The target is a MarR-family transcriptional regulator from Microlunatus: MAERSNDAGDDAQDHIAYQTRRLQQVLRRTGDAALQTTGLTLAQYTVLQAIARTPDVSSAQIARDCNVSRQSLQELMRVLRSSGYVRVVEQSGKGRALPIRITPEGRKVLRKADRAVGRVEDRMIAGISEAEVARVVELLRRCARNVEAI

The starting binder is a 63-residue minibinder: SSEEAKREFRRDFRREWNDKAAEYERLREAGASPERLGAKLEDMFAFRFVMYVLFRVLFGSSS

Structure prediction before any mutation:
């Protein structure tokens, strides 16, 4: 009858894989919850951040920065515009590169959203040292390399 | 090294993001409903958000 001396190793593998997936799922759920008071979805928040970082950005540039098609971006942009958080600068010129500008209302909601997300980030590693975080990163990288070696 | 780990993270993120973006385009070309396309787009950006948070927390903001 074979000993079960390696059952602890099997349990560790299951726990590592489970906890990695769980962390990602918890972050998504908590991020959505953190943004509820703002009314933004995670997608809207991400696009609004990109617009705020680049004054007078075009929709083509945002699409490149986010690595999505311009068509995929159009629906998110429509919601942000209808919410009053961004506007298209409709100055003369008639050019095709109409600048997009975050509004004061957009900046206000973005600051609120940034604070809420920042609390999630701070809570995630509360009480965990930088050395402990670095160790976890290295161990997960070793696990990934072991699997890739097949 | 920390810089090597960051490059690996960014590479793996880009690969998975591109796969998700290609899947979205396939659904759109196949005539998926606006509701399904919207849900898929939200899922893609939720993935991006999670990876962004993980990158900042795990590697620190050396701003």
């Amino acid at each position: 009858m074979a000993e079960r001396s390696n059952d602890a190793g099997d349990d560790a593998q299951d726990h590592i894989a489970y906890q990695t997936r769980r962390l990602q799922q918890v972050l998504r759920r908590t991020g959505d919850a953190a943004l509820q008071t703002t009314g933004l979805t995670l997608a809207q928040y991400t696009v609004l951040q990109a617009i705020a970082r680049t004054p007078d950005v075009s929709s083509a540039q945002i699409a490149r920065d986010c690595n999505v098609s311009r068509q995929s971006l159009q629906e998110l942009m429509r919601v942000l515009r209808s919410s009053g958080y961004v506007r298209v600068v409709e100055q003369s010129g008639k050019g095709r590169a109409l600048p997009i500008r975050i509004t004061p209302e957009g900046r206000k909601v973005l600051r609120k959203a940034d604070r809420a997300v920042g609390r999630v980030e701070d809570r995630m590693i509360a009480g965990i040292s930088e050395a402990e975080v670095a160790r976890v990163v290295e161990l997960l990288r070793r696990c990934a390399r072991n699997v890739e070696a097949i | 090294s920390s810089e090597e780990a960051k490059r690996e993270f960014r590479r793996d993120f880009r690969r998975e993001w591109n796969d998700k973006a290609a899947e979205y385009e396939r659904l759109r070309e196949a005539g998926a409903s606006p509701e399904r396309l919207g849900a898929k787009l939200e899922d893609m950006f939720a993935f991006r958000f999670v990876m962004y948070v993980l990158f900042r927390v795990l590697f620190g903001s050396s701003s």

The binder's second helix lies across a largely helical site, including a hydrophobic stretch around target Leu27, Leu42, Val47 and Leu76, with Arg28 and Glu121 offering charge. Its first helix reaches the target's Asn67–Ser69 loop and Arg141. All structures and binding effects here, however plausible, are computed predictions rather than measurements. Every change is to the binder, and the parent sequence is the best design so far.

## Variant 1

With tyrosine 24 to alanine, arginine 28 to methionine and glutamate 42 to leucine, predicted recognition is far poorer than the parent's. No reliable pose emerges. The original residues meet target Ser72, Gln71 and Thr41 respectively, the latter two through hydrogen bonds that nonpolar replacements probably cannot preserve.

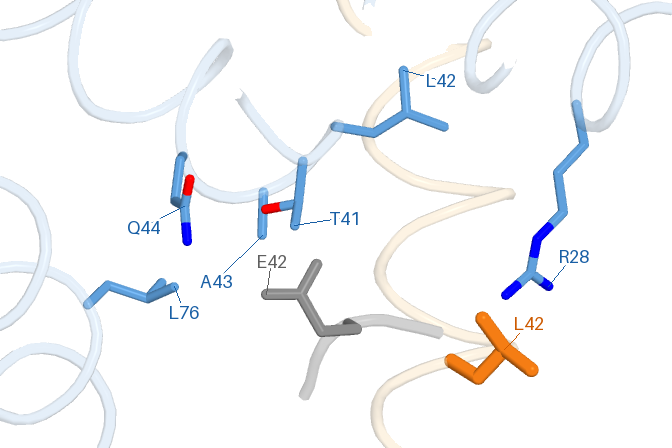
Glutamate 42 to leucine, overlaid on the parent's pose near target Thr41, with old side chains gray, new ones orange and target residues blue. In every panel, a dashed line is a polar contact in that particular model; the discussion ignores those that don't recur across predictions.

## Variant 2

Alanine 21 to valine, glycine 38 to histidine and leucine 58 to phenylalanine seem to help predicted binding. Val21 brushes target Val68 as well as Asn67, His38 gains a light contact with Glu75, and Phe58 keeps the packing against Val137. Larger side chains may fill the interface better, though none can be credited alone. All three carry forward.

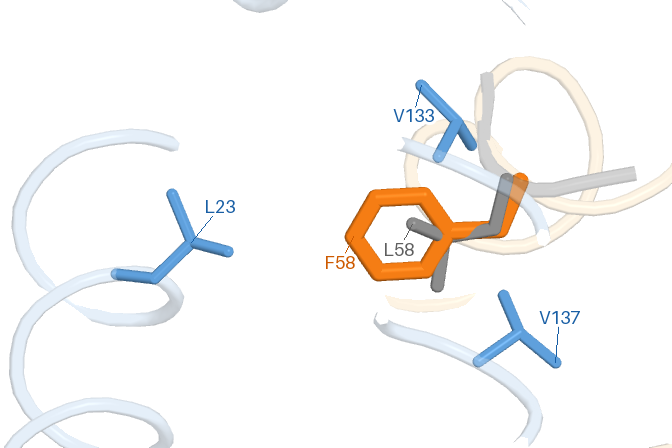
Leucine 58 to phenylalanine, beside target Leu23, Val133 and Val137.

## Variant 3

Aspartate 43 to leucine and arginine 48 to asparagine give a binder predicted to be much looser than the parent. Leu43 gives up the salt bridge to target Arg28, a likely cost. Asn48 loses the hydrogen bond and packing with target Cys66 and only grazes Thr46.

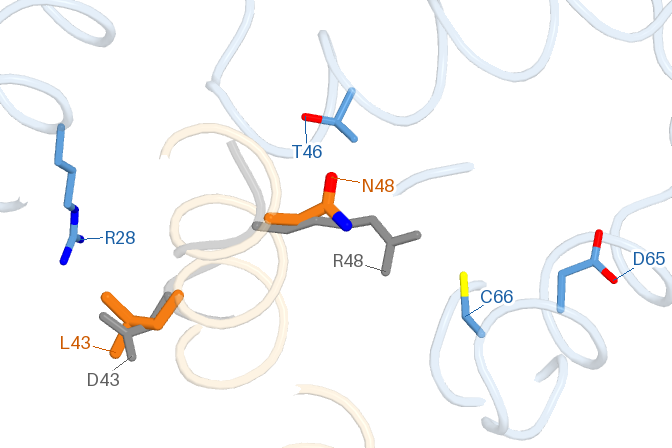
Arginine 48 to asparagine and aspartate 43 to leucine, with target Arg28, Thr46 and Cys66.

## Variant 4

Relative to the parent, glutamate 8 to lysine, valine 21 to glutamine and leucine 41 to methionine greatly weaken the modelled association. Lys8 trades a salt bridge with target Arg141 for one with Glu148, Gln21 hydrogen-bonds to the target loop's backbone, and Met41 still packs against target Ser72 and Leu76. These contacts do not explain the drop, although binder Trp17, Tyr24 and Phe49 each lose an interaction.

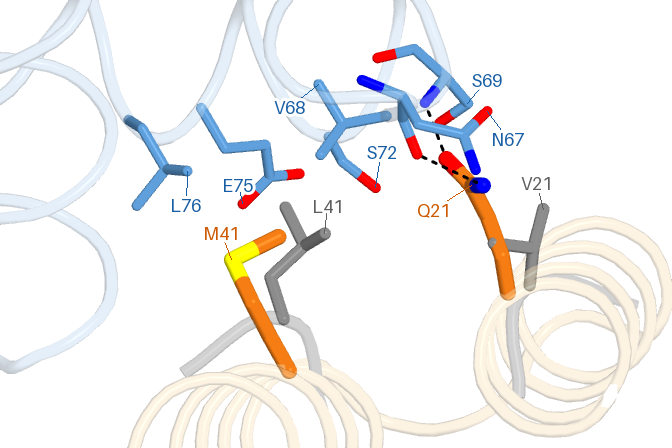
Leucine 41 to methionine and valine 21 to glutamine, with target Asn67, Val68, Ser69, Ser72 and Leu76.

## Variant 5

With aspartate 43 to glycine, phenylalanine 45 to leucine and alanine 46 to aspartate, the binder is predicted to bind far more weakly. Asp46 takes over the salt bridge to target Arg28. Leu45 keeps target Ala43 and Cys66 but loses Thr46, Val47 and Leu76, suggesting that it underfills this pocket. Glycine may also loosen the helix.

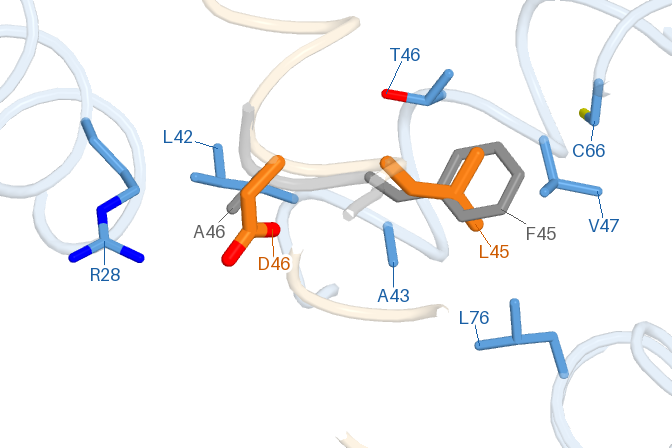
Phenylalanine 45 to leucine and alanine 46 to aspartate, with target Arg28, Ala43, Val47 and Leu76.

## Variant 6

Phenylalanine 45 to leucine, valine 57 to proline and phenylalanine 58 to leucine are computed to be strongly unfavorable. The binder cannot be placed with confidence. Besides shrinking both aromatic residues, these changes put proline where valine packs against target Glu121, Met124 and Ile125, possibly distorting the helix.

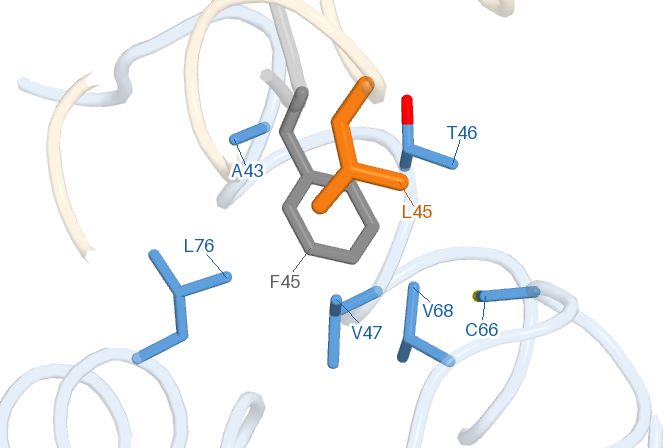
Phenylalanine 45 to leucine, overlaid on the parent's pose near target Ala43, Val47 and Leu76.

## Variant 7

With alanine 32 to valine and arginine 48 to methionine, predicted recognition improves over the parent's. Loop position 32 makes no lasting target contact before or after. Met48 gives up arginine's hydrogen bond to the backbone of target Cys66 and packs against Thr46, which binder Phe45 releases. A long, uncharged side chain may suit this spot, though Val32 could contribute indirectly. Both carry forward.

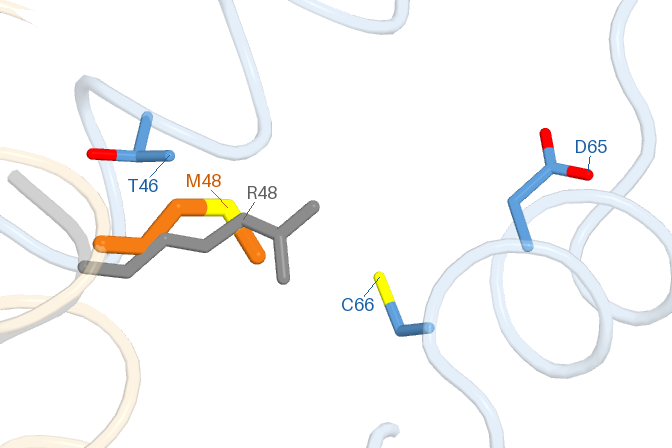
Arginine 48 to methionine, with target Thr46, Asp65 and Cys66.

## Variant 8

Tyrosine 52 to glutamine, valine 53 to leucine and serine 62 to aspartate seem to do little to predicted binding. Position 52 still only skims the target, Leu53 packs against target Leu27 and Glu121 as valine does, and Asp62 finds no steady partner. The parent sequence stays.

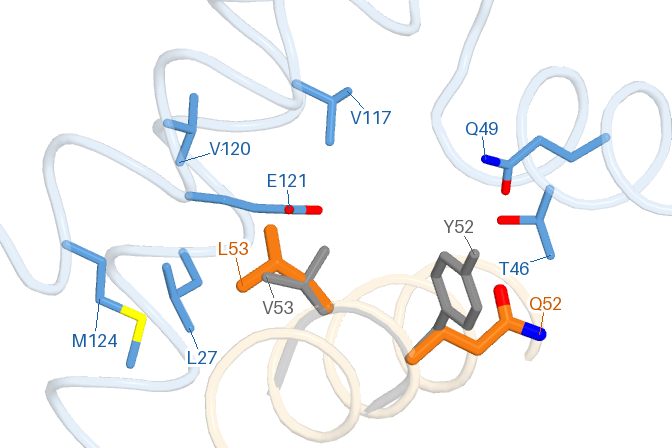
Valine 53 to leucine and tyrosine 52 to glutamine, with target Leu27, Thr46, Gln49 and Glu121.

## Variant 9

Arginine 56 to tyrosine, phenylalanine 59 to glutamine and serine 63 to glutamate give a binder expected to be much looser. Its pose is uncertain. Plausibly, tyrosine cannot replace the salt bridge to target Glu121, and glutamine suits Val137 poorly. Glu63 also adds negative charge where serine brushes target Asp122.

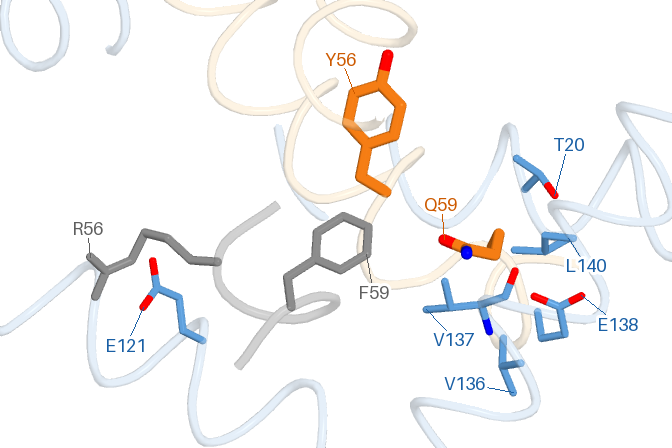
Arginine 56 to tyrosine and phenylalanine 59 to glutamine, overlaid on the parent's pose near target Glu121 and Val137.

## Variant 10

Relative to the parent, valine 21 to leucine and alanine 46 to proline sharply weaken the predicted association. No dependable pose results. In the parent, Val21 rests on target Val68, and Ala46 on target Arg28 and Leu42. Proline lacks a backbone NH and may disrupt the helix in mid-interface.

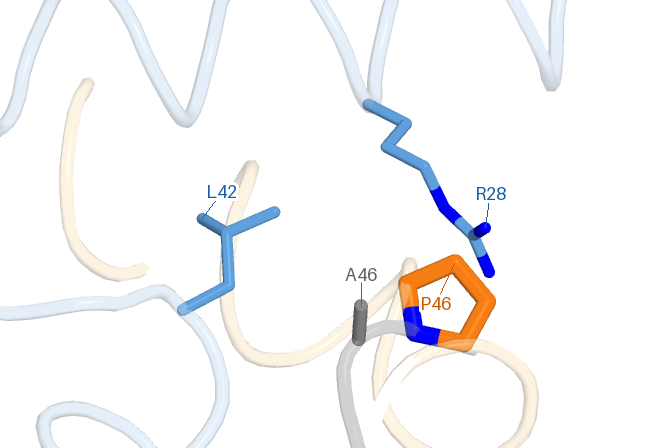
Alanine 46 to proline, overlaid on the parent's pose beside target Arg28 and Leu42.

## Variant 11

With glutamate 25 to glutamine, phenylalanine 45 to methionine and leucine 54 to lysine, the binder is computed to bind far more weakly. It has no convincing placement. Glu25 only grazes target Ser69 and Ser72, so likelier causes are losing the Phe45 ring and putting charge against target Leu23, Leu27 and Met124.

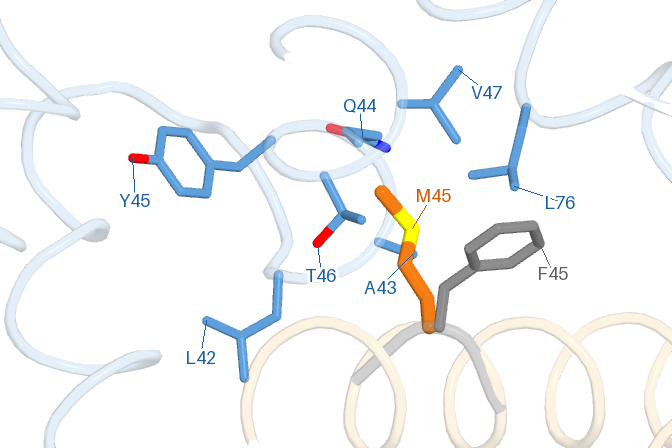
Phenylalanine 45 to methionine, overlaid on the parent's pose near target Ala43, Val47 and Leu76.

## Variant 12

Tryptophan 17 to methionine, tyrosine 24 to tryptophan and glutamate 42 to tyrosine are predicted to be very unfavorable. The pose is unresolved. The original residues hydrogen-bond to and pack against target Cys66, Ser72 and Thr41 respectively, and the replacements may not reproduce that geometry.

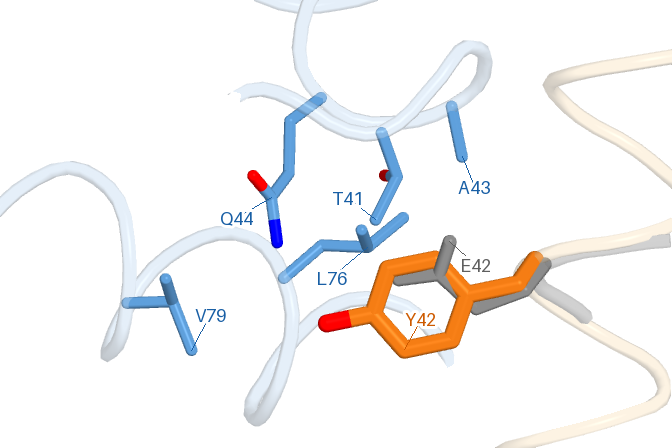
Glutamate 42 to tyrosine, overlaid on the parent's pose near target Thr41 and Ala43.

## Variant 13

With histidine 38 to phenylalanine, methionine 48 to arginine and tyrosine 52 to histidine, predicted recognition is poorer than the parent's. Phe38 packs against target Glu75 and Leu76, as histidine now does, while His52 loses light contacts with target Gln49 and Arg53. Arg48 leaves target Thr46 and regains the Cys66 hydrogen bond. Alongside variant 7, this suggests methionine is preferable, though neither isolates it.

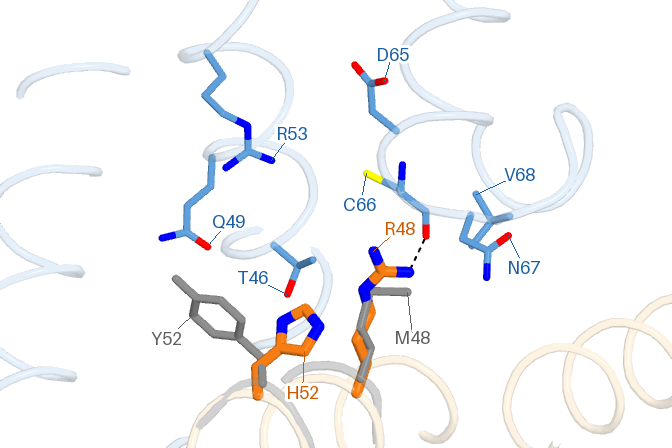
Methionine 48 to arginine and tyrosine 52 to histidine, with target Thr46, Gln49, Arg53 and Cys66.

## Variant 14

Valine 53 to leucine, serine 62 to aspartate and serine 63 to leucine seem to help modelled binding. Leu53 keeps target Leu27 and Glu121, Asp62 brushes target Arg53, and Leu63 has no steady contact. The contacts leave the gain unexplained. Variant 8 shares the first two changes, so retaining Tyr52 or adding Leu63 may matter. All three carry forward.

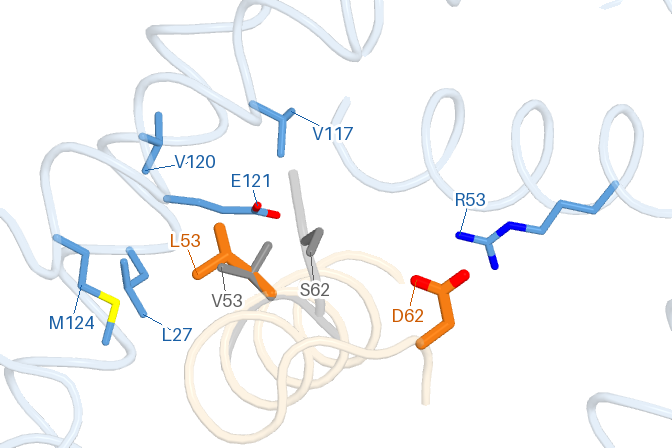
Valine 53 to leucine and serine 62 to aspartate, with target Leu27, Arg53 and Glu121.

## Variant 15

Asparagine 18 to histidine, histidine 38 to arginine and alanine 46 to tryptophan give a binder predicted to be far looser. No trustworthy pose forms. Tryptophan probably crowds target Arg28 and Leu42, while the other changes risk the hydrogen bond to target Asn67 and the packing against Glu75 and Leu76.

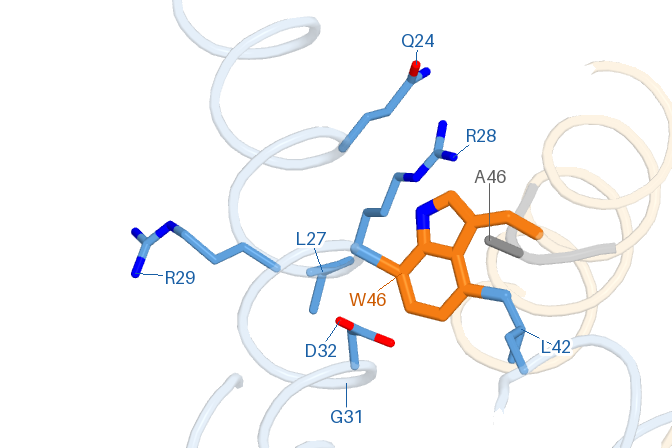
Alanine 46 to tryptophan, overlaid on the parent's pose near target Leu27, Arg28 and Leu42.

## Variant 16

Relative to the parent, arginine 11 to isoleucine, glutamate 42 to aspartate and alanine 46 to glycine weaken the predicted association. Position 11 still lacks a steady contact. The shorter Asp42 loses target Thr41, making a backbone hydrogen bond with target Arg28 instead. Gly46 only grazes target Arg28 and Leu42, suggesting that alanine's methyl provides useful packing.

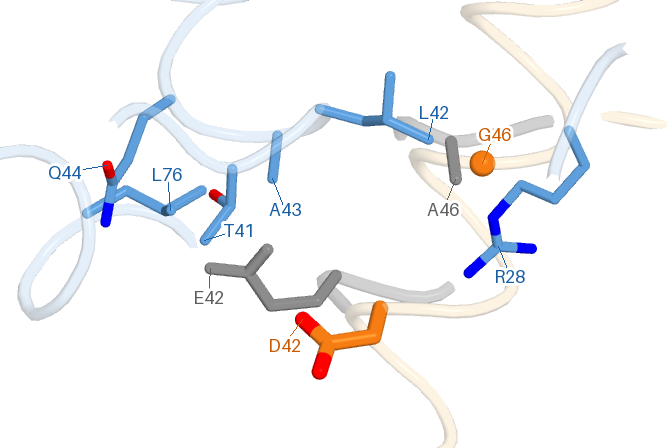
Glutamate 42 to aspartate and alanine 46 to glycine, with target Arg28, Thr41 and Leu42.

## The final design

Variant 14, which includes the changes from variants 2 and 7, is best overall, with a confidently modelled interface and far better predicted binding than the start: SSEEAKREFRRDFRREWNDKVAEYERLREAGVSPERLHAKLEDMFAFMFVMYLLFRVFFGSDL

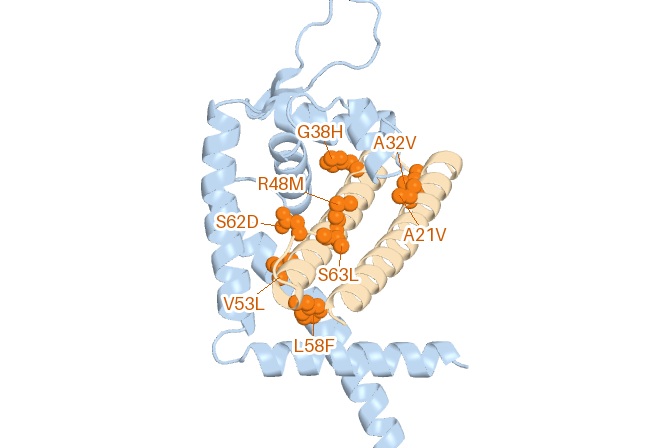
The final complex, with the target pale blue, the binder pale orange and side chains that differ from the start as orange spheres.

Because changes came in groups, preferences at single positions remain inferences. The predictions favor an intact second helix with a hydrophobic face: Phe45 against target Val47, Leu73 and Leu76, a small Ala46 against Arg28 and Leu42, and Met48 on Thr46. Binder Phe49, Val50, Leu53, Leu54 and Val57 extend that face across target Leu42, Leu27 and Met124, and Phe58 and Phe59 cover Val137.

Around it, they favor keeping binder Glu8, Asp43 and Arg56 paired with target Arg141, Arg28 and Glu121 respectively, and binder Trp17, Asn18 and Glu42 hydrogen-bonded to target Cys66, Asn67 and Thr41. Binder Val21, Tyr24, His38 and Leu41 add packing from target Val68 to Leu76. They disfavor proline in the second helix, replacing the ring at 45, bulk or glycine at 46, and charge at 54.